The target was a porin family protein from uncultured Dokdonia sp.

Target sequence: MKKIILGAAIAVLTITGMNAQETTFGVKAGFSSASATVEAGGQDISASESGFFVGVVADFTVSDQFHVTPSALYTNIDDTGFLQIPVLGKYLIGEGGFNIQAGPQFNLILEETADDFSSLSVGLTGGFGYDFTEKFFAEAHYHLQLTNSFTGDGDITARTDFFNVGVGYRF

Starting minibinder sequence: MSLEEFKELLEKILPKVEAEIAKMAAEEEEEDEEDAEARAARKAYRSWPAKMLRMILKKIDQQL

Every structure and outcome described here was predicted by a model, and none was measured in an experiment.

In the model, p.Leu9Glu + p.Glu20Asn + p.Met24Lys appeared to leave the binder better at binding the target. The binder's Glu20 had sat near the like-charged target Asp115, whereas Asn20 hydrogen-bonded to that residue's side chain and backbone. Binder Met24 had only grazed this loop, but Lys24 formed salt bridges with target Glu112 and Asp115 and a hydrogen bond to the Thr113 backbone. Binder position 9 lost its packing against target Ile156. A better match to the acidic loop probably explained the gain, though no edit was isolated. This design became the parent for further edits.

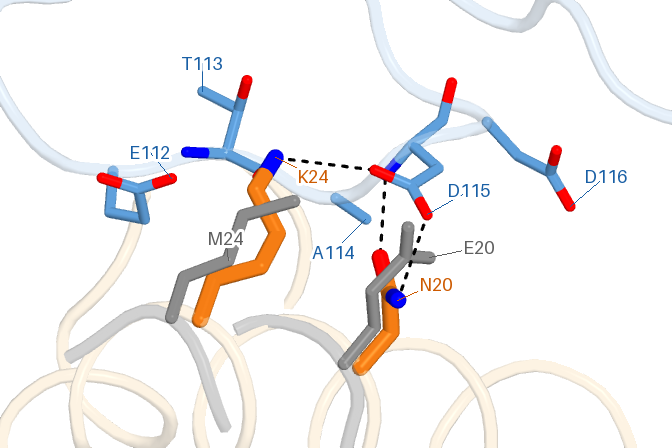
The p.Glu20Asn + p.Met24Lys edits beside target Glu112 to Asp116, with old side chains gray, new ones orange and target residues blue. In every panel, a dashed line is a polar contact in that particular model; the discussion ignores those that don't recur across predictions.

The p.Ser2Leu + p.Asn20His + p.Met52Ile design was assessed next, and its predicted binding was far weaker than the parent's. It could not be placed reliably on the target, leaving no new contacts to read. The edits may have disrupted binder Asn20's hydrogen bonds, or the fit of the flexible binder Met52 against target Ala36 and Ala158. The parent was kept.

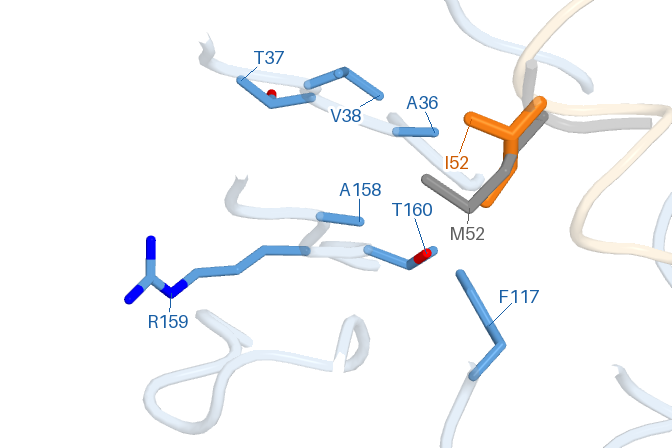
The p.Met52Ile edit among target Ala36, Val38, Phe117 and Ala158.

Predicted affinity after p.Val17Ile + p.Ile60Val improved. Binder Val17 had scarcely reached target Ala114, and Ile17, one carbon larger, rested against it. The smaller binder Val60 still met target Ile45. Elsewhere, binder Leu10 gained contact with target Val38, while binder Lys51 lost a hydrogen bond to target Thr80. A closer nonpolar fit seemed the likely reason, with either edit possibly responsible. Both were carried forward in the new parent.

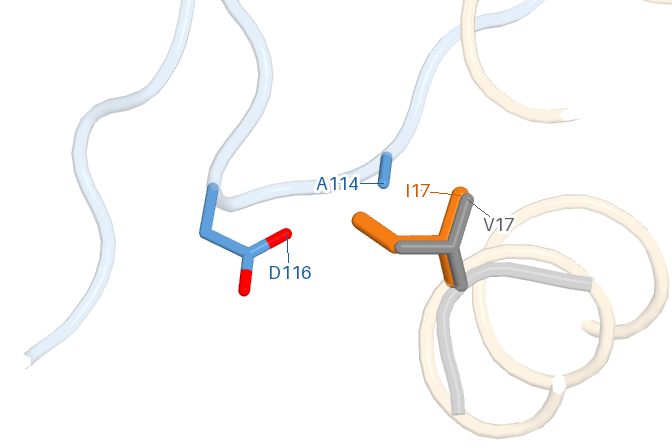
The p.Val17Ile edit beside target Ala114 and Asp116.

Incorporating p.Met1Gln + p.Pro49Asn was predicted to reduce affinity. Binder Gln1 kept the backbone hydrogen bonds to target Gly41 and Gln43 and added a bond to Gly41, but lost methionine's packing against target Ala40. Binder Asn49 lay against target Thr113 and Phe117, as proline had, and bonded to the Ala114 backbone. However, binder Ser47 lost its bond to the target Glu112 backbone, and binder Trp48 lost its hold on target Thr160. The new bonds apparently did not repay these losses, and neither edit was kept.

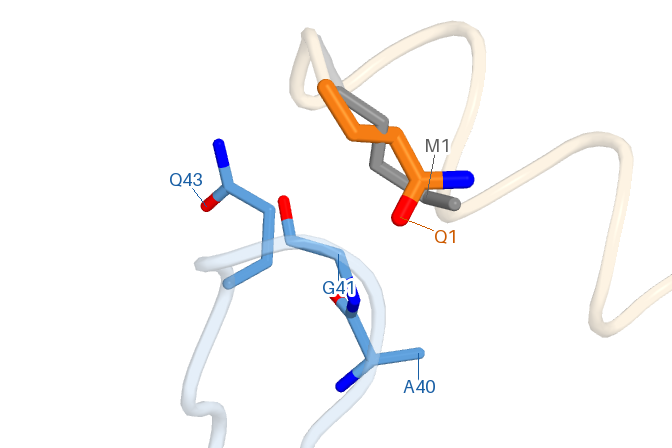
The p.Met1Gln edit beside target Ala40, Gly41 and Gln43.

As modelled, p.Ile17Val + p.Glu31Asp + p.Pro49Asn left the binder about as good at binding as before. Binder Val17 touched target Phe117 as well as Ala114, and binder Asn49 again bonded to the target Ala114 backbone. Against that, binder Ser47 lost its hydrogen bond and binder Trp48 lost its packing with target Ile109 and Thr160. Binder position 31 made no lasting contact in either form. Gains and losses seemed to cancel, and the parent stayed.

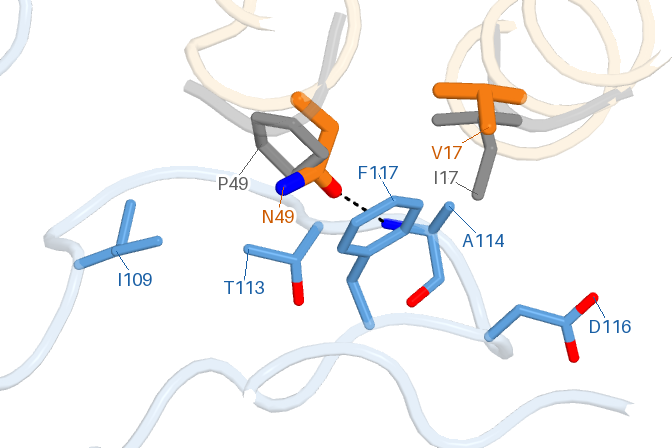
The p.Ile17Val + p.Pro49Asn edits near target Ile109, Thr113, Ala114 and Phe117.

For the p.Met1Gly + p.Leu3Gln + p.Val60Leu design, computed binding was far weaker than the parent's. Binder Gly1 kept none of methionine's contacts with target Ala40, Gly41 and Gln43. Binder Gln3 merely brushed target Gln43, where leucine had leaned on target Ile45, although binder Leu60 still reached that isoleucine. Binder Leu10, Ile17 and Met52 also lost packing, suggesting that the disturbance spread beyond the loosened N-terminus. The edits were dropped.

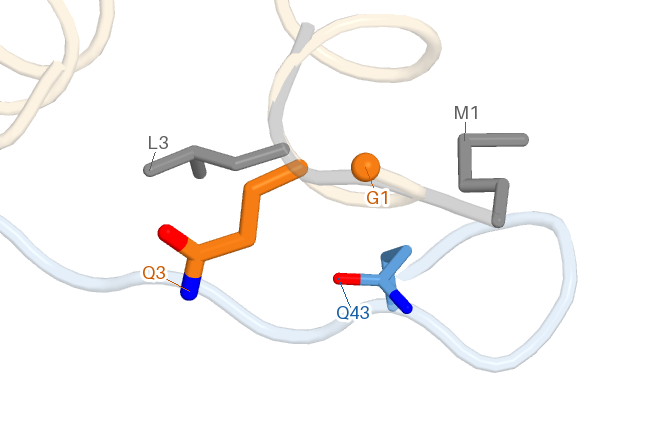
The p.Met1Gly + p.Leu3Gln edits near target Gln43, with the parent laid onto the new pose.

Modelled affinity after p.Met1Gln + p.Ile17Val + p.Glu37Arg fell sharply. Binder Gln1 again traded packing against target Ala40 for a hydrogen bond to Gly41. Target Phe117 gained contact with binder Val17 but lost it with binder Met52. Position 37, in the binder's second helix, had no persistent contact before or after its charge was reversed. These small shifts did not explain so large a fall, and the parent was retained.

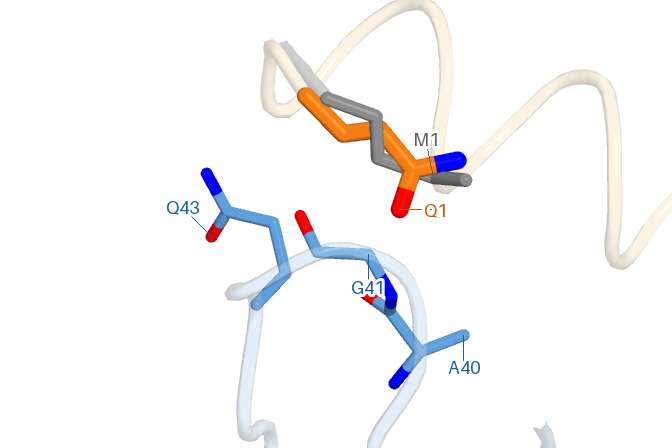
The p.Met1Gln edit with target Ala40, Gly41 and Gln43.

Introducing p.Ile13Val + p.Pro49Gly was predicted to reduce affinity greatly. Binder Val13 settled against target Phe150, which isoleucine had only skimmed. Binder Gly49, though, kept just a glancing contact with target Phe117, where proline had covered both Thr113 and Phe117, and binder Ser47 lost its hydrogen bond. Glycine offers neither a side chain nor rigidity, so it may have loosened the start of the third helix, although its effect was not isolated. The parent stood.

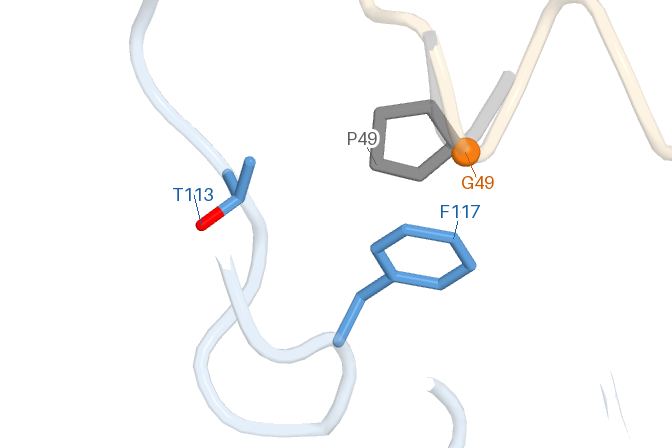
The p.Pro49Gly edit beside target Thr113 and Phe117.

In the model, p.Met1Gln + p.Asp35Glu + p.Pro49Asn appeared to make the binder far worse at binding. Both new amides bonded to the target backbone, but binder position 1 lost its packing with target Ala40, and position 49 its packing with target Thr113. Binder Asn20 and Trp48 also came away from target Ala114 and Ile109, respectively. Only p.Asp35Glu separated this design from the milder loss with p.Met1Gln + p.Pro49Asn, yet that binder loop position had no stable target contact to explain the difference. Nothing was carried forward.

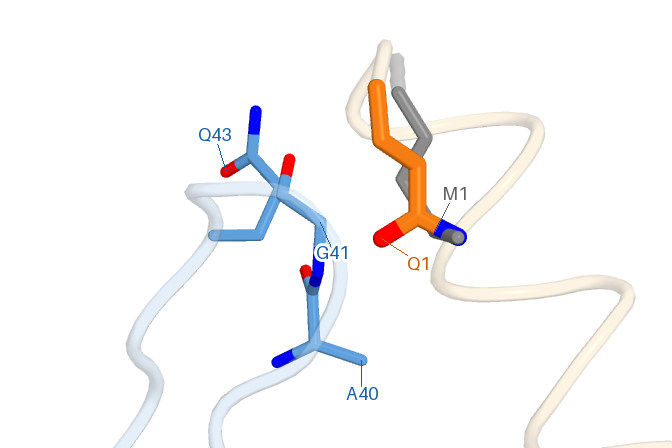
Target Ala40, Gly41 and Gln43 around the p.Met1Gln edit.

When p.Met1Gln + p.Ile17Val was assessed, its predicted binding was weaker than the parent's. As before, binder Gln1 gave up target Ala40, and target Phe117 met binder Val17 while losing binder Met52. Here Phe117 also picked up binder Leu53. The loss was smaller than with p.Glu37Arg included, suggesting that the arginine had carried an indirect cost. The parent remained in place.

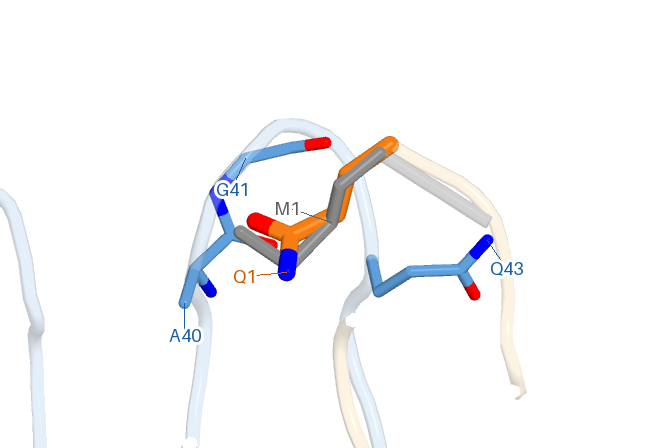
The p.Met1Gln edit next to target Ala40, Gly41 and Gln43.

Computed affinity after p.Ile17Val + p.Pro49Asn was essentially unchanged. Binder Val17 added contact with target Phe117 and binder Asn49 bonded to the target Ala114 backbone, while binder Ile21 and Ser47 both let go of target Glu112. Each edit had fared worse when paired with p.Met1Gln, which pointed toward the loss of methionine as a liability without proving it. The parent was kept.

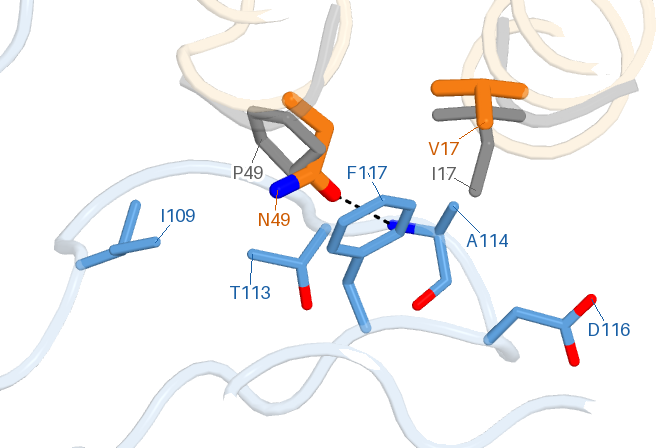
The p.Ile17Val + p.Pro49Asn edits with target Thr113, Ala114, Asp116 and Phe117.

Incorporating p.Leu3Phe + p.Phe6Trp + p.Ile56Val cut predicted affinity steeply. Binder Phe3 touched target Gln43 as well as Ile45. Binder Trp6 kept phenylalanine's contacts with target Val38, Ala40, Gln43 and Ile45 and added a hydrogen bond to the Gln43 backbone, and binder Val56 kept isoleucine's partners. Although binder Ser47 lost its hydrogen bond, the contacts gave little reason for such a drop. Perhaps the resized side chains fitted together less well over the target's strands. The design was set aside.

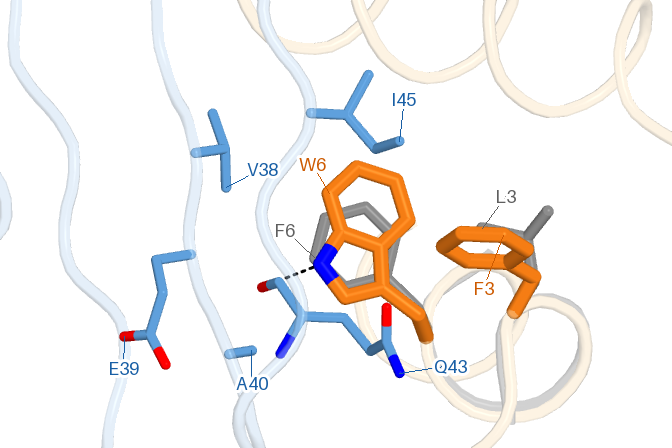
The p.Leu3Phe + p.Phe6Trp edits over target Val38, Ala40, Gln43 and Ile45.

As modelled, p.Ile13Trp + p.Ser47Thr left the binder worse at binding the target. Binder Trp13 lay against target Phe150 and Ile156, which isoleucine had hardly reached, and hydrogen-bonded to target Asp116. Binder Thr47 touched target Glu111 but lacked serine's bond to the Glu112 backbone. Binder Met1, Leu10 and Met52 lost packing with target Ala40, Val38 and Ala158, respectively, so the local gains may have come at the expense of the wider fit. Neither edit was retained.

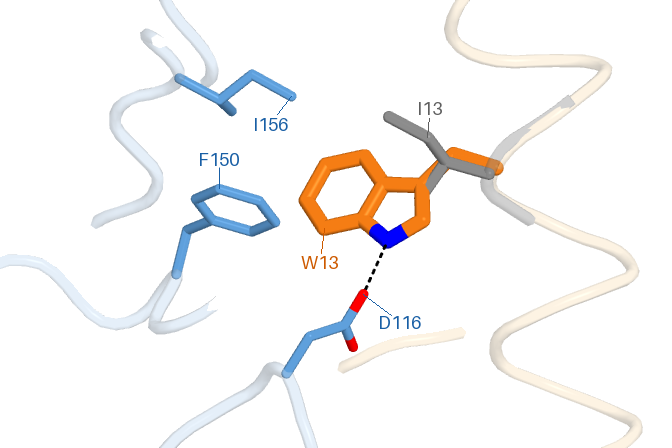
The p.Ile13Trp edit beside target Asp116, Phe150 and Ile156.

For the p.Met1Gln + p.Lys16Arg design, predicted binding was on par with the parent's. Binder Lys16 had made no lasting contact in the parent, whereas Arg16 formed a salt bridge with target Asp116. Binder Gln1 made its usual exchange of packing for a hydrogen bond. Since the other glutamine designs had all lost ground, the salt bridge may have offset a cost at position 1, but arginine was not tried alone. The parent stayed.

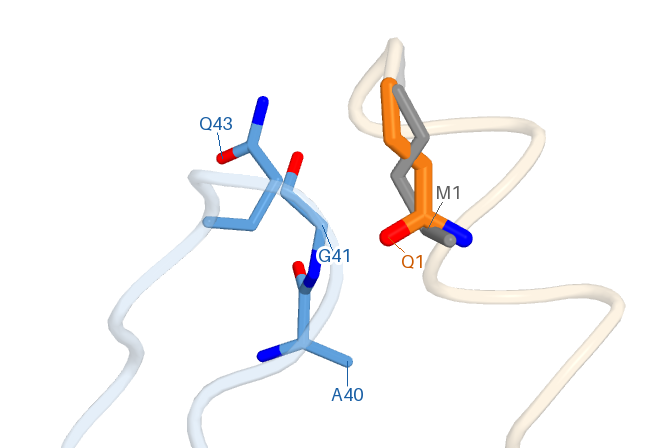
The p.Met1Gln edit alongside target Ala40, Gly41 and Gln43.

Predicted affinity after p.Ile17Val + p.Asn20Gln + p.Pro49Thr was much reduced. Binder Gln20, one methylene longer than asparagine, kept the bond to the target Asp115 backbone but lost the one to its side chain. Binder Thr49 no longer met target Thr113, and target Glu112 lost both its salt bridge with binder Lys24 and its bond with binder Ser47. Although binder Val17 reached target Phe117, the grip on the acidic loop seemed to have slackened. The edits were discarded.

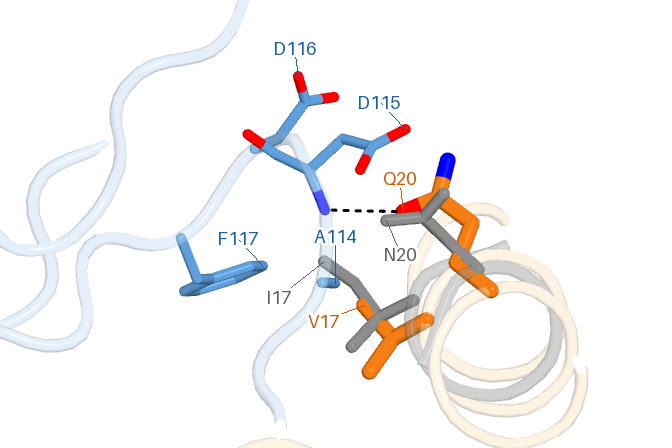
The p.Ile17Val + p.Asn20Gln edits beside target Ala114, Asp115, Asp116 and Phe117.

Introducing p.Leu3Ile + p.Ile56Arg + p.Gln63Phe was predicted to lower affinity severely, and the model found no trustworthy arrangement of the complex. In the parent, binder Ile56 had nestled against target Val38, Ile45 and Ser46. Binder Leu3 had also rested on target Ile45, which binder Gln63 only grazed. A long, charged arginine in this largely nonpolar patch was a plausible cause, though the other edits could have contributed. The parent was unchanged.

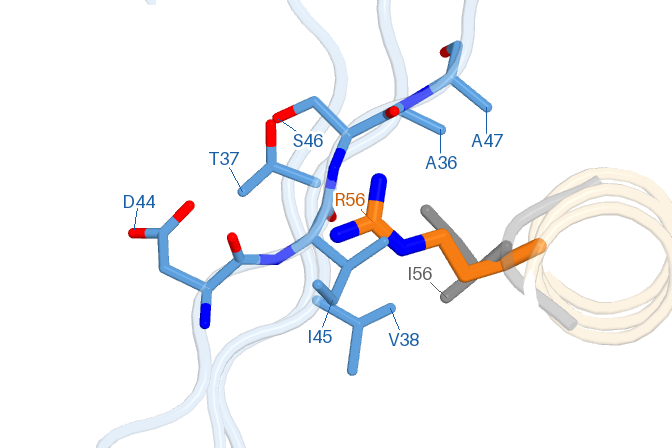
The p.Ile56Arg edit near target Val38, Ile45 and Ser46, with the variant laid onto the parent's pose.

In the model, p.Asn20Glu + p.Pro49Thr appeared to leave the binder far worse at binding. Binder Glu20 still bonded to the target Asp115 backbone, but lost the side-chain bond and put a negative charge back beside that aspartate. Binder Thr49 again missed target Thr113, and binder Met1, Leu3 and Leu10 lost packing on the target's strands. Repulsion and poorer packing probably both played a part, and the edits were not kept.

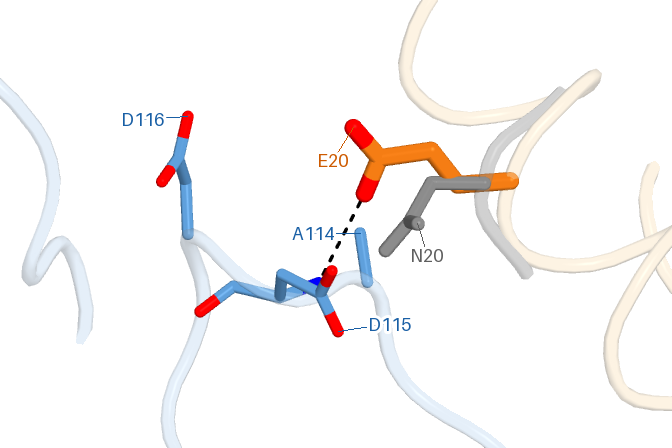
The p.Asn20Glu edit beside target Ala114, Asp115 and Asp116.

The best design overall was therefore p.Leu9Glu + p.Val17Ile + p.Glu20Asn + p.Met24Lys + p.Ile60Val. It was predicted to bind far better than the starting minibinder, and its interface was modelled with confidence.

Final sequence: MSLEEFKEELEKILPKIEANIAKKAAEEEEEDEEDAEARAARKAYRSWPAKMLRMILKKVDQQL

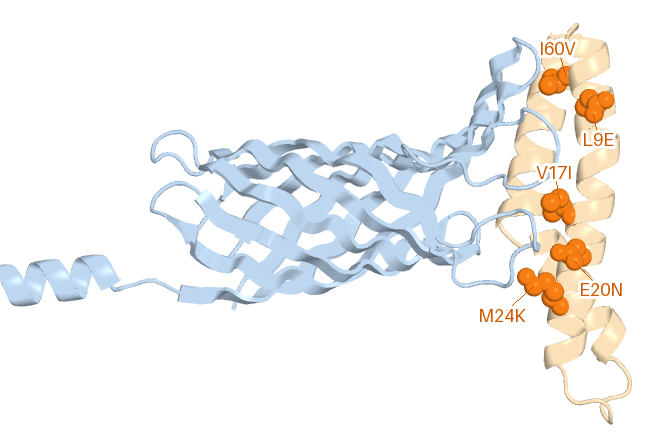
The whole final complex, with the target pale blue, the binder pale orange and side chains that differ from the start shown as orange spheres.

At the target's acidic loop, from Glu112 to Phe117, the predictions favored a short, neutral hydrogen-bonding side chain at binder position 20 together with a positive charge at 24, as Asn20 and Lys24 provided. Binder Ile17, Ile21 and Pro49 supplied the packing there, though valine at 17 with asparagine at 49 did about as well. Over target Val38, Ala40 and Ile45, the predictions favored the nonpolar surface formed by binder Met1, Leu3, Phe6, Leu10, Ile56 and Val60. The binder's third helix also set Trp48 among target Ile77, Phe82, Ile109 and Thr160, Lys51 against target Asp78, Met52 against target Ala36, Phe117 and Ala158, and Met55 along target Ala47 to Glu49. Binder Trp48, Lys51 and Met55 were never edited, so the case for them rested on contacts alone.

The predictions disfavored designs with glutamate or another longer side chain at binder position 20, glycine or threonine at 49, arginine at 56, or bulkier aromatics at 3 and 6, and most designs that replaced Met1. Because the edits came in groups, each of these assignments remained an inference. Overall, the predictions favored matching the loop's charge while preserving the nonpolar fit, and new hydrogen bonds seldom made up for lost packing.